One tyrosine stands out on this face of the target. It is an aromatic ring on a helical surface otherwise crowded with charge, where arginines, lysines, glutamates and aspartates sit close together among a few small alanines. The target is 4-carboxymuconolactone decarboxylase, and the binder is a 63-residue miniprotein whose two helices are joined by a loop.

Target sequence: MSNEKYEKGLQIRTQVLGEAYVNRSMQNADDFTKPLQDLVTEYCWGHVWGRDGLSLKERSMINLAMISALNRPHELKLHIRGALRNGLSREQIREILLQVGIYCGVPAAVDSFRLAREAFAEADAEPTR
Starting binder sequence: NEEKEKLKEFLWKMIDKAKDEFEYQEYQYYDNGKGNPDDLEKASRRYIRVAKIVRYALKKLDQ

A model of the two together, with the target as the first chain:
């Protein structure tokens, strides 16, 4: 059952992570995962990302720092590609990861730099037709 | 010519196939709580490699 926050969340999630990714996620949700997908779409994207207090770009900046510090490598790569889609430059992403190194530890930053290179290569692989 | 255009179509299908596998592994791991992170990493590396090779080939066909 859709509601206003769910629909807004789906729009924002699609804008940040990409239509293809979100469509595959929705198509492959089963009875076990659907409540989690609904929770993420409505509350993460609709209720928090949809607030006016920070732009989508600013929220991506904060999110990259948190994910990098939490050592979530595959989620970091996904959100780096999302941040590029939201208008962050590769130079801005570098600055965020440098800040992580100072406040959260150099090893986390070194790992995140390697993951950023991989995410940039994934973004570069996207065909332009 | 017609042979050149058929080759371009094949090359684009190679990228599309590698992209589909990468995106499949991505949502299995992140959204469905399934999959193997090694398989996701392999799919990512293959996608990047295939895209690089195909872009080079497409560039040469347009010369």
């Amino acid at each position: 059952m859709s509601n206003e926050k769910y629909e807004k969340g789906l729009q924002i999630r699609t804008q940040v992570l990409g239509e293809a990714y979100v469509n595959r996620s929705m198509q492959n949700a089963d009875d076990f995962t659907k409540p989690l997908q609904d929770l993420v779409t409505e509350y993460c994207w609709g209720h928090v990302w949809g607030r006016d207090g920070l732009s989508l770009k600013e929220r991506s900046m904060i999110n990259l720092a948190m994910i990098s510090a939490l050592n979530r490598p595959h989620e970091l790569k996904l959100h780096i590609r999302g941040a590029l889609r939201n208008g962050l430059s590769r130079e801005q992403i570098r600055e965020i990861l440098l800040q992580v190194g100072i406040y959260c530890g150099v090893p986390a930053a070194v790992d995140s730099f390697r993951l950023a290179r991989e995410a940039f290569a994934e973004a570069d692989a996207e065909p332009t037709r | 010519n017609e042979e050149k255009e058929k080759l371009k179509e094949f090359l684009w299908k190679m990228i599309d196939k590698a992209k589909d596998e990468f995106e499949y592994q991505e949502y299995q791991y992140y959204d469905n709580g399934k999959g193997n992170p090694d398989d996701l990493e392999k799919a990512s590396r293959r996608y990047i490699r295939v895209a690089k090779i195909v872009r080079y080939a497409l560039k040469k066909l347009d010369q």

The tyrosine is Y21 of the target. Nearby lie R24, S25 and N28, then H74 and E75, then a stretch from E122 to R129 that includes P127. Every structure and every binding outcome here is computed, not measured, so read each one as a prediction.

Would the D20K/F22N/E26L/S44T mutant be preferred over the parent sequence for engaging the target? The first three edits sit on binder helix 1 and S44T on helix 2. The parent sequence, here the starting binder, has no reliable modelled placement, so what the old residues touch is unknown. No, the parent sequence is predicted to bind better, and it stays. The mutant has no trustworthy placement either, so contacts can't explain the drop.

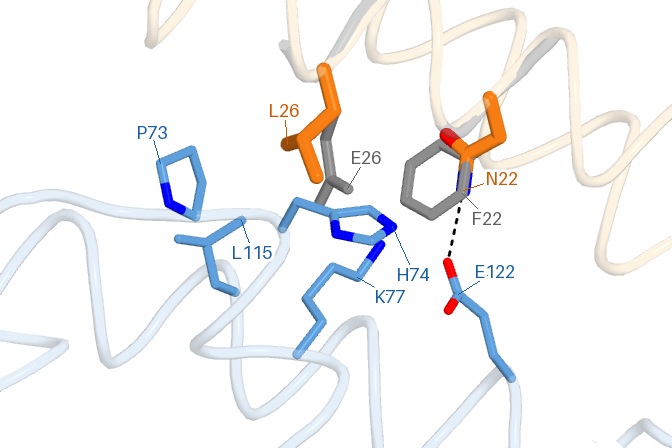
E26L and F22N, with the old binder laid onto the new pose: old side chains gray, new ones orange, and target residues P73, H74, K77, L115 and E122 blue. Throughout, dashed lines are the polar contacts of just the one model drawn; some don't hold up in repeat predictions, and the text doesn't count them.

Could N32T/Y47N boost the binder's hold on the target? N32 is on helix 1 and Y47 on helix 2, and the contacts of both are still undefined. No, the pair is predicted to reduce binding, and the parent sequence stays. With no dependable pose before or after, the cause remains open.

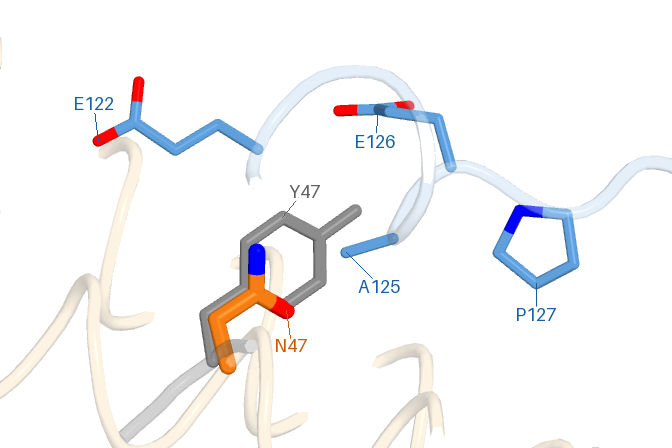
Y47N, drawn with target residues E122, A125, E126 and P127.

Is the I15D/K34V mutant a stronger or weaker binder than the parent sequence? I15 lies on helix 1 and K34 in the loop, again with no settled contacts. Neither: it is predicted to be about on par, and the parent sequence is kept. One edit adds a charge and the other removes one, but without a reliable pose that says little about the interface.

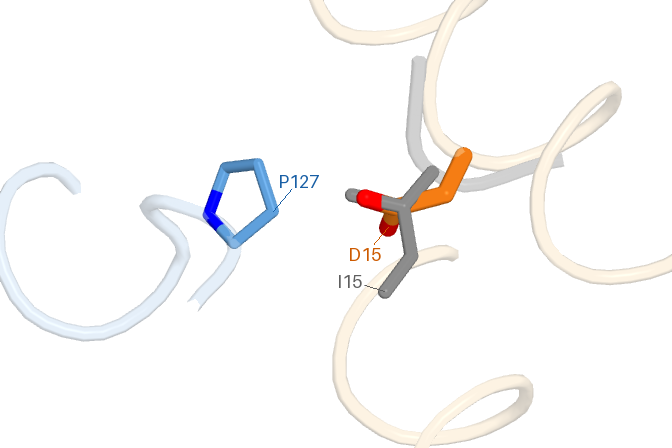
I15D, drawn with target residue P127.

Would you expect K19E/Y27F/Y30F/S44G to destabilise the complex? K19, Y27 and Y30 are on helix 1 and S44 on helix 2, none with a defined partner yet. Yes, the complex is predicted to be less stable, and the parent sequence stays. The new side chains have no dependable contacts either, so the result can't be pinned on any one edit.

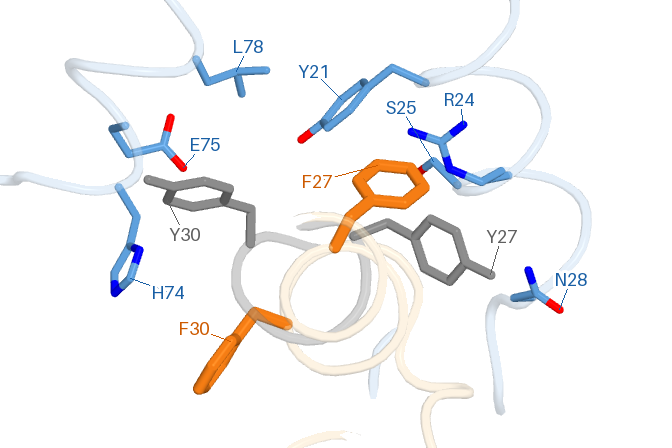
Y30F and Y27F, drawn with target residues Y21, R24, S25, N28, H74, E75 and L78.

Is the W12Y/Y30V mutant a poorer binder than the parent sequence? Both positions are on helix 1, and neither old side chain has a known contact. No, it is predicted to be a far better binder, and it becomes the new parent sequence. A confident pose now appears, with Y12 against the target's P127 and R129, and V30 against H74 and E75. Valine's smaller size may help at position 30, though the two edits came together.

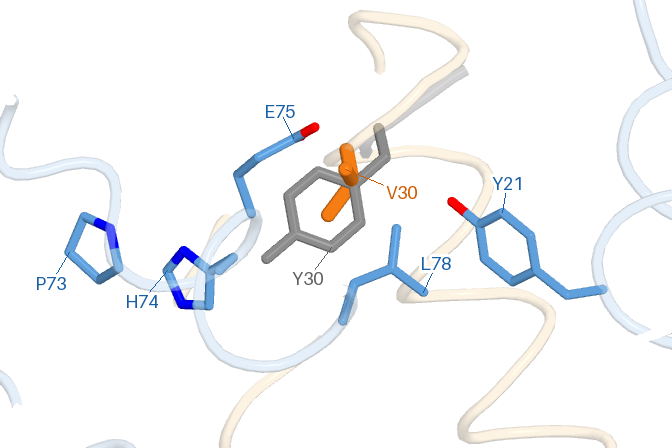
Y30V, drawn with target residues Y21, P73, H74, E75 and L78.

Would the Y27Q/P37Q/L40M/I48Y mutant be preferred over the parent sequence? On helix 1, Y27 lies against Y21, R24, S25 and N28, and its side chain hydrogen-bonds to the backbone of S25. On helix 2, P37 grazes H74, L40 rests on H74, and I48 covers A121 and E122. No, the parent sequence is predicted to bind far better, and it stays. The confident pose disappears. The bulkier, more polar tyrosine at 48 may be part of the trouble, but four edits changed at once.

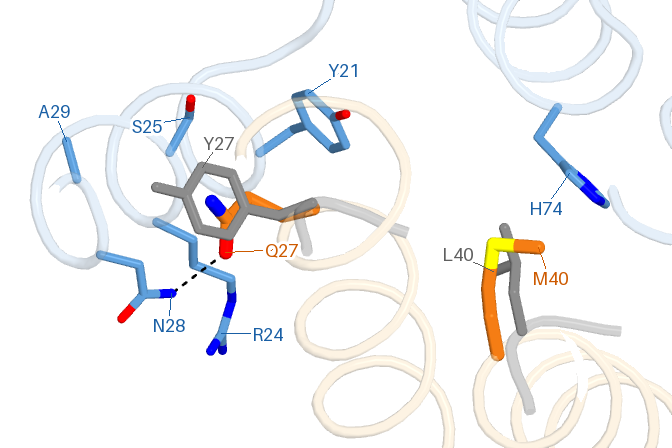
Y27Q and L40M, drawn with target residues Y21, R24, S25, N28, A29 and H74.

Could D16Q/V30W/Y47R/A51V strengthen binding? On helix 1, D16 forms a salt bridge with R129, and V30 touches H74 and E75. On helix 2, Y47 contacts A125 and hydrogen-bonds to E126, both backbone and side chain, while A51 also meets A125. No, binding is predicted to fall sharply, and the parent sequence stays. No reliable contacts survive. Glutamine is uncharged, so D16Q would give up the salt bridge, a likely contributor among the four.

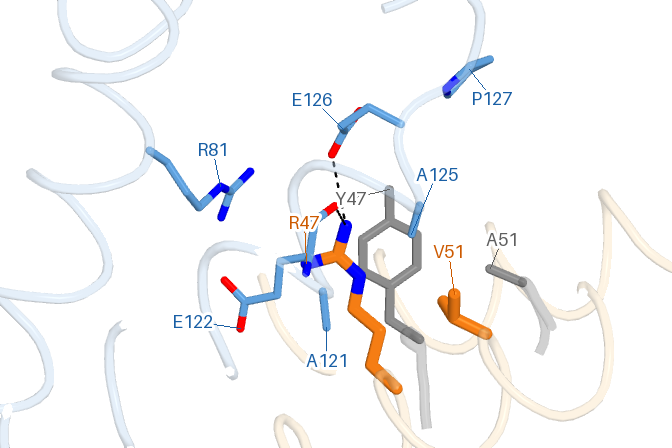
Y47R and A51V, drawn with target residues R81, A121, E122, A125, E126 and P127.

Is the I15E/Y24R mutant a stronger or weaker binder than the parent sequence? Both edits are on helix 1, where I15 sits against P127 and Y24 lightly touches the target's R24. Weaker, by a wide predicted margin, so the parent sequence stays. The pose is lost again. Y24R would set one positive charge near another, which may hurt, although I15E is not separated from it.

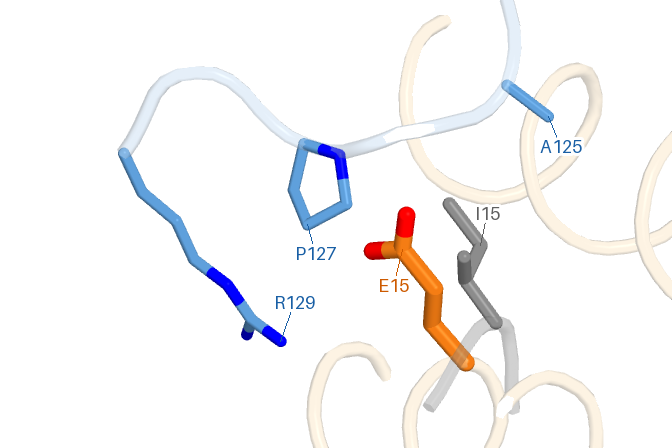
I15E, drawn with target residues A125, P127 and R129.

Would you expect Y27Q/R55N to destabilise the complex? Y27, on helix 1, covers Y21, R24, S25 and N28 and hydrogen-bonds to the backbone of S25. R55, on helix 2, hydrogen-bonds to the backbone of D124. No, the complex is predicted to be more stable, and this mutant becomes the parent sequence. Q27 keeps all four neighbours but loses the hydrogen bond, while N55 only skims D124, A125 and P127. Elsewhere, the binder's Y24 now rests on the target's R24 and D31 bonds to S25, while N32 loses its bond to T33. These mixed changes don't clearly explain the gain.

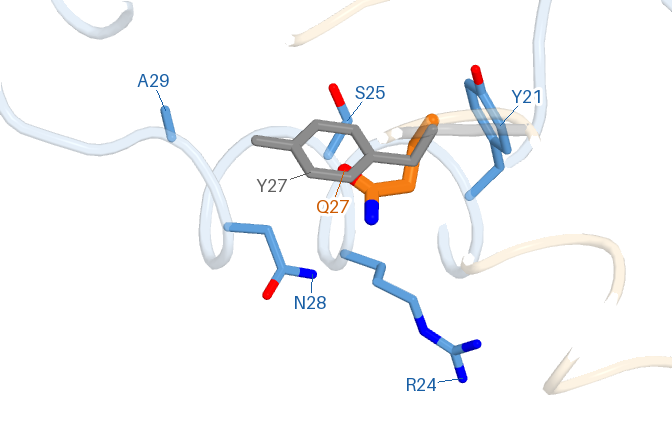
Y27Q, drawn with target residues Y21, R24, S25, N28 and A29.

Is the D20E/L40P mutant a poorer binder than the parent sequence? D20, on helix 1, has a salt bridge and a backbone hydrogen bond to R24. L40, on helix 2, rests on H74. Yes, it is predicted to be far poorer, and the parent sequence stays. E20 merely brushes R24, while P40 still reaches H74. N32 also loses contacts with S25 and A29. Proline tends to disrupt helices, so L40P may contribute, alongside the weakened pairing at 20.

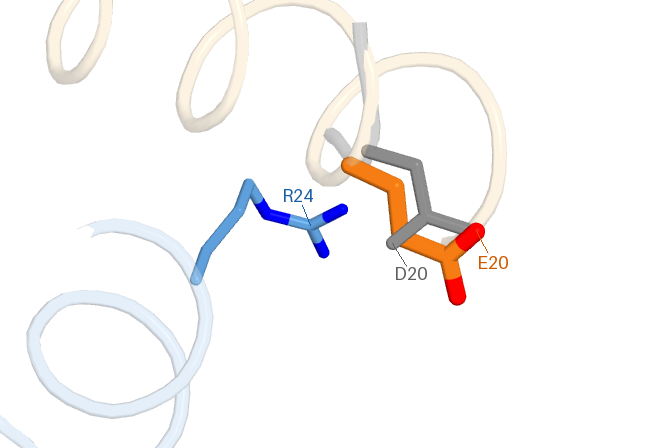
D20E, drawn with target residue R24.

Would the F10L/K19R/K34R/A51G mutant be preferred over the parent sequence? F10, on helix 1, has no lasting contact with the target. K19, on the same helix, pairs with E126. K34, in the loop, pairs with D30 and hydrogen-bonds to the backbone of N28. A51, on helix 2, touches A125. Yes, it is predicted to bind better, and it becomes the parent sequence. R19 and R34 keep their predecessors' pairings, though R19 also comes near the positive R129. L10 remains contact-free and G51 hardly meets A125. Arginine preserves the needed positive charge, but that alone doesn't account for the improvement.

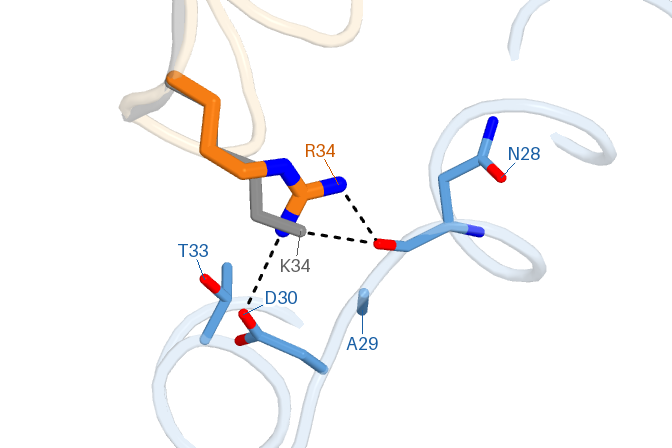
K34R, drawn with target residues N28, A29, D30 and T33.

Could I15V/D16Y/R34K/I48Y improve binding? I15 sits on P127, D16 pairs with R129 despite lying near the negative E126, R34 pairs with D30 and bonds to the N28 backbone, and I48 covers A121 and E122. The first two are on helix 1, R34 is in the loop and I48 is on helix 2. No, binding is predicted to drop sharply, and the parent sequence stays. The confident pose vanishes. D16Y removes the negative charge facing R129, a plausible cause, but not an isolated one.

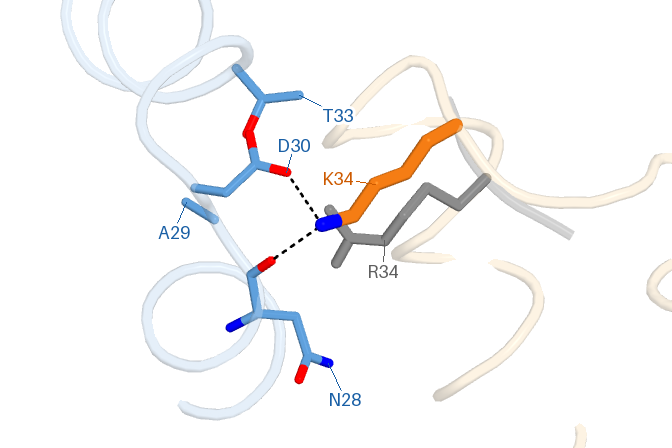
R34K, drawn with target residues N28, A29, D30 and T33.

Is the E23H/Q27S mutant a stronger or weaker binder than the parent sequence? Both positions are on helix 1. E23 touches Y21, while Q27 spans Y21, R24, S25 and N28 and makes a backbone hydrogen bond to Y21. Neither: the two are predicted to be about equal, and the parent sequence is kept. H23 reaches A20, Y21 and R24. The shorter S27 keeps Y21 and S25 and hydrogen-bonds to N28. The wider reach at 23 may offset the lost contact at 27.

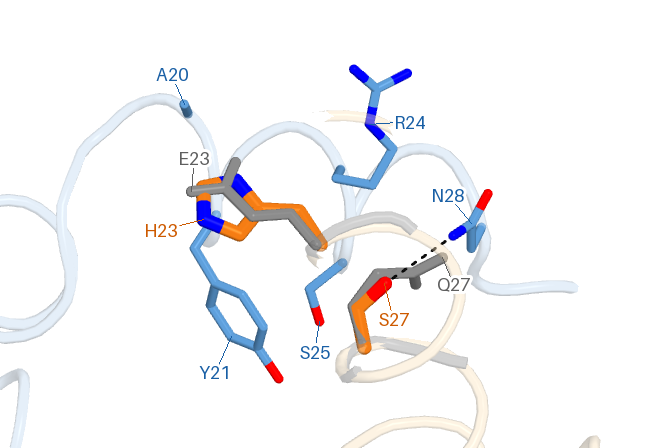
Q27S and E23H, drawn with target residues A20, Y21, R24, S25 and N28.

Would you expect E26L/V30D to destabilise the complex? On helix 1, E26 touches Y21 and L78 and forms a salt bridge with R81. One turn along, V30 rests on H74 and E75. Yes, the complex is predicted to be far less stable, and the parent sequence stays. L26 retains only Y21, D30 faces E75, and D20 loses its salt bridge with R24. Charge is the likely problem: one edit removes an attraction and the other adds a repulsion.

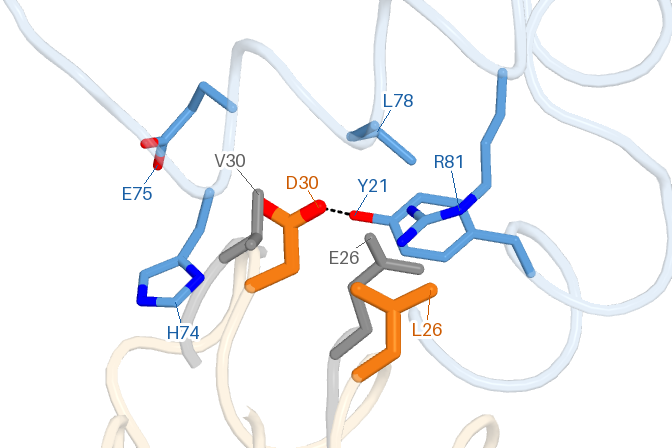
V30D and E26L, drawn with target residues Y21, H74, E75, L78 and R81.

Is the Q27Y/Q28E/V30Y/R34K mutant a poorer binder than the parent sequence? On helix 1, Q27 covers Y21, R24, S25 and N28, Q28 grazes N28, and V30 meets H74 and E75. In the loop, R34 pairs with D30 and bonds to the N28 backbone. Yes, it is predicted to be far poorer, and the parent sequence stays. Y27 gains hydrogen bonds to the backbone of S25, N28 and A29 but leaves Y21. E28 still grazes N28, Y30 loses E75, and K34 keeps only D30. Contacts made by E23, E26 and D31 fade too. The larger ring at 30 may fit less well, though the edits can't be separated.

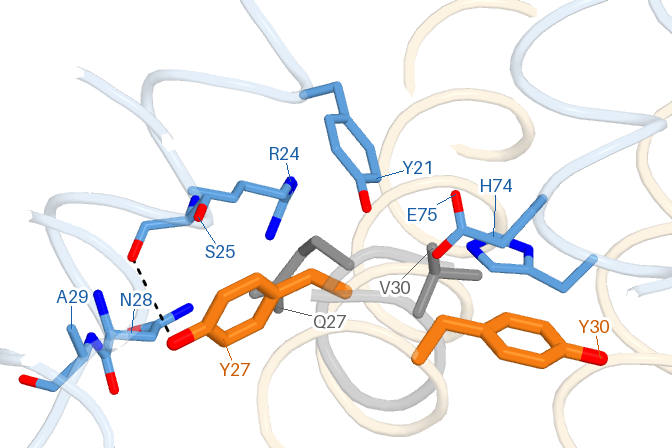
Q27Y and V30Y, drawn with target residues Y21, R24, S25, N28, A29, H74 and E75.

Would the I15V/K52A mutant be preferred over the parent sequence? I15, on helix 1, sits on P127, while K52, on helix 2, has no stable target contact. No; neither is predicted to bind better, and the parent sequence is kept. V15 still meets P127 and A52 touches nothing. Valine is also aliphatic, which probably explains why it can stand in for isoleucine.

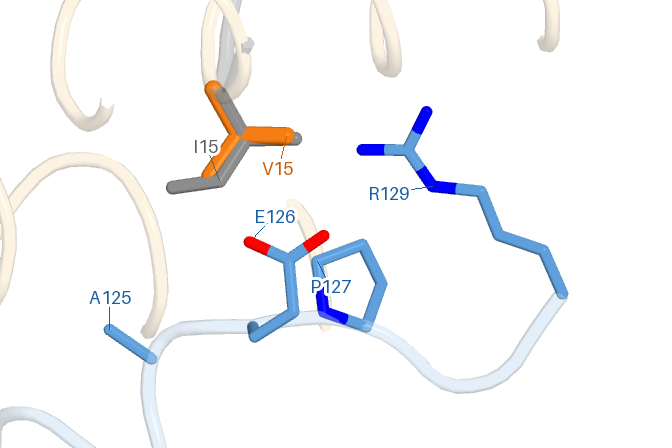
I15V, drawn with target residues A125, E126, P127 and R129.

Could D16H/F22R/Q27D/N55V increase binding? On helix 1, D16 pairs with R129, F22 lies against R81 and E122, and Q27 covers Y21, R24, S25 and N28. On helix 2, N55 touches P127 and hydrogen-bonds to the backbone of D124 and A125. No, binding is predicted to fall steeply, and the parent sequence stays. The reliable pose is gone. Valine's side chain cannot hydrogen-bond, so N55V may contribute, as may any of the other three.

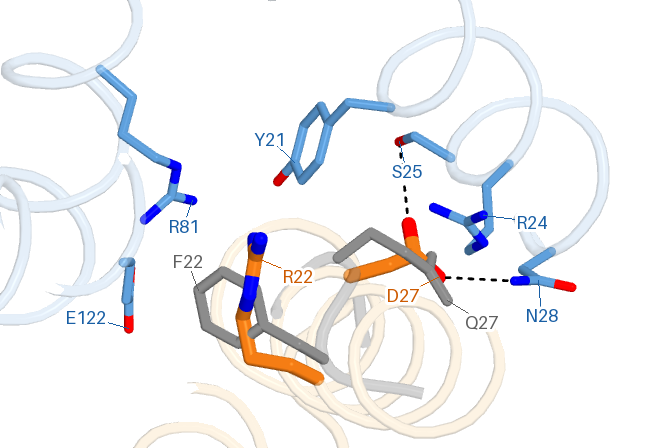
Q27D and F22R, drawn with target residues Y21, R24, S25, N28, R81 and E122.

Is the R19Y/Y47N mutant a stronger or weaker binder than the parent sequence? R19, on helix 1, forms a salt bridge with E126. Y47, on helix 2, touches E122 and A125 and hydrogen-bonds to E126. Weaker, by a large predicted margin, so the parent sequence stays. Y19 touches E126 and P127 without a salt bridge, and N47 just reaches A125. Y12 also loses P127, and N55 its bond to the D124 backbone. Two ties to E126 vanish together, which probably matters.

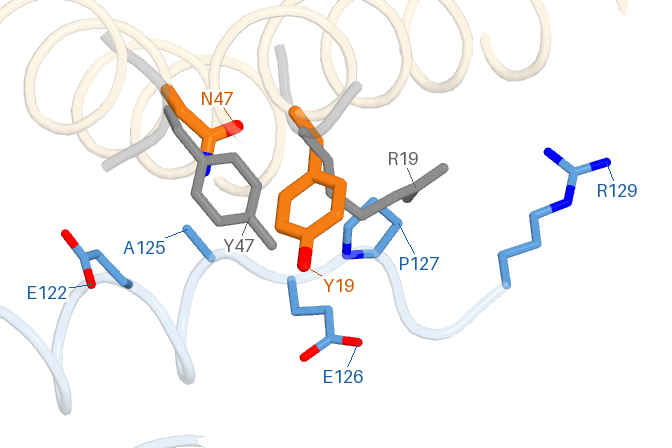
R19Y and Y47N, drawn with target residues E122, A125, E126, P127 and R129.

Would you expect Y24H/N55Y to destabilise the complex? The binder's Y24, on helix 1, rests on the target's R24. N55, on helix 2, touches P127 and hydrogen-bonds to the backbone of D124 and A125. Yes, the complex is predicted to be far less stable, and the parent sequence stays. Neither H24 nor Y55 keeps a steady contact, and L58 lets go of P127. Losing the hydrogen bonds at 55 is a likely factor, but the share due to Y24H is unknown.

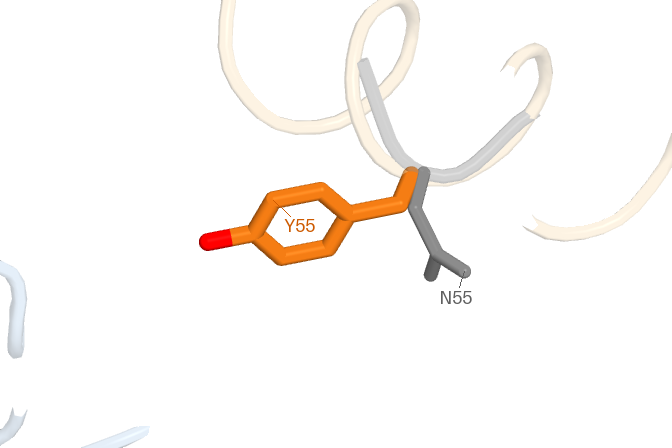
N55Y, with the old binder laid onto the new pose; no target residue is close enough to be drawn.

The best design overall is therefore the F10L/K19R/K34R/A51G mutant, which also carries W12Y, Y30V, Y27Q and R55N from earlier rounds. It is predicted to bind far better than the starting binder.

Final binder sequence: NEEKEKLKELLYKMIDKARDEFEYQEQQYVDNGRGNPDDLEKASRRYIRVGKIVNYALKKLDQ

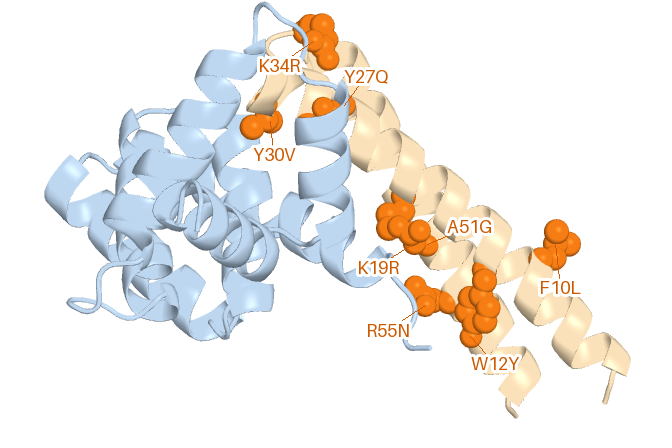
The whole final complex, with the target pale blue, the binder pale orange, and the side chains that differ from the start shown as orange spheres.

What does this target want from a binder? The predictions favor matching its charges first. Near R129, position 16 calls for a negative side chain: glutamine, tyrosine and histidine there all appear in much weaker mutants, though never alone. D20 and E26 answer R24 and R81 in the same way. Position 19 wants a positive charge for E126, and position 34 one for D30. Lysine and arginine both make those pairings.

Between the charges, small and greasy works best. V30 suits H74 and E75, whereas tyrosine, phenylalanine, tryptophan and aspartate there all belong to lower-ranked designs. Position 15 wants an aliphatic side chain against P127, and valine serves as well as isoleucine. I48 and L40 look worth keeping, although their replacements were only tried in groups.

Around Y21, position 27 is fairly forgiving: glutamine works, and serine held level alongside E23H. Y47 and N55 anchor the far end through hydrogen bonds, and Y12 adds contact with P127 and R129. What to avoid is a negative charge facing E75, a positive one beside R24, or a proline within helix 2. These cautions rest on combined edits, so they are sensible starting points, not settled rules.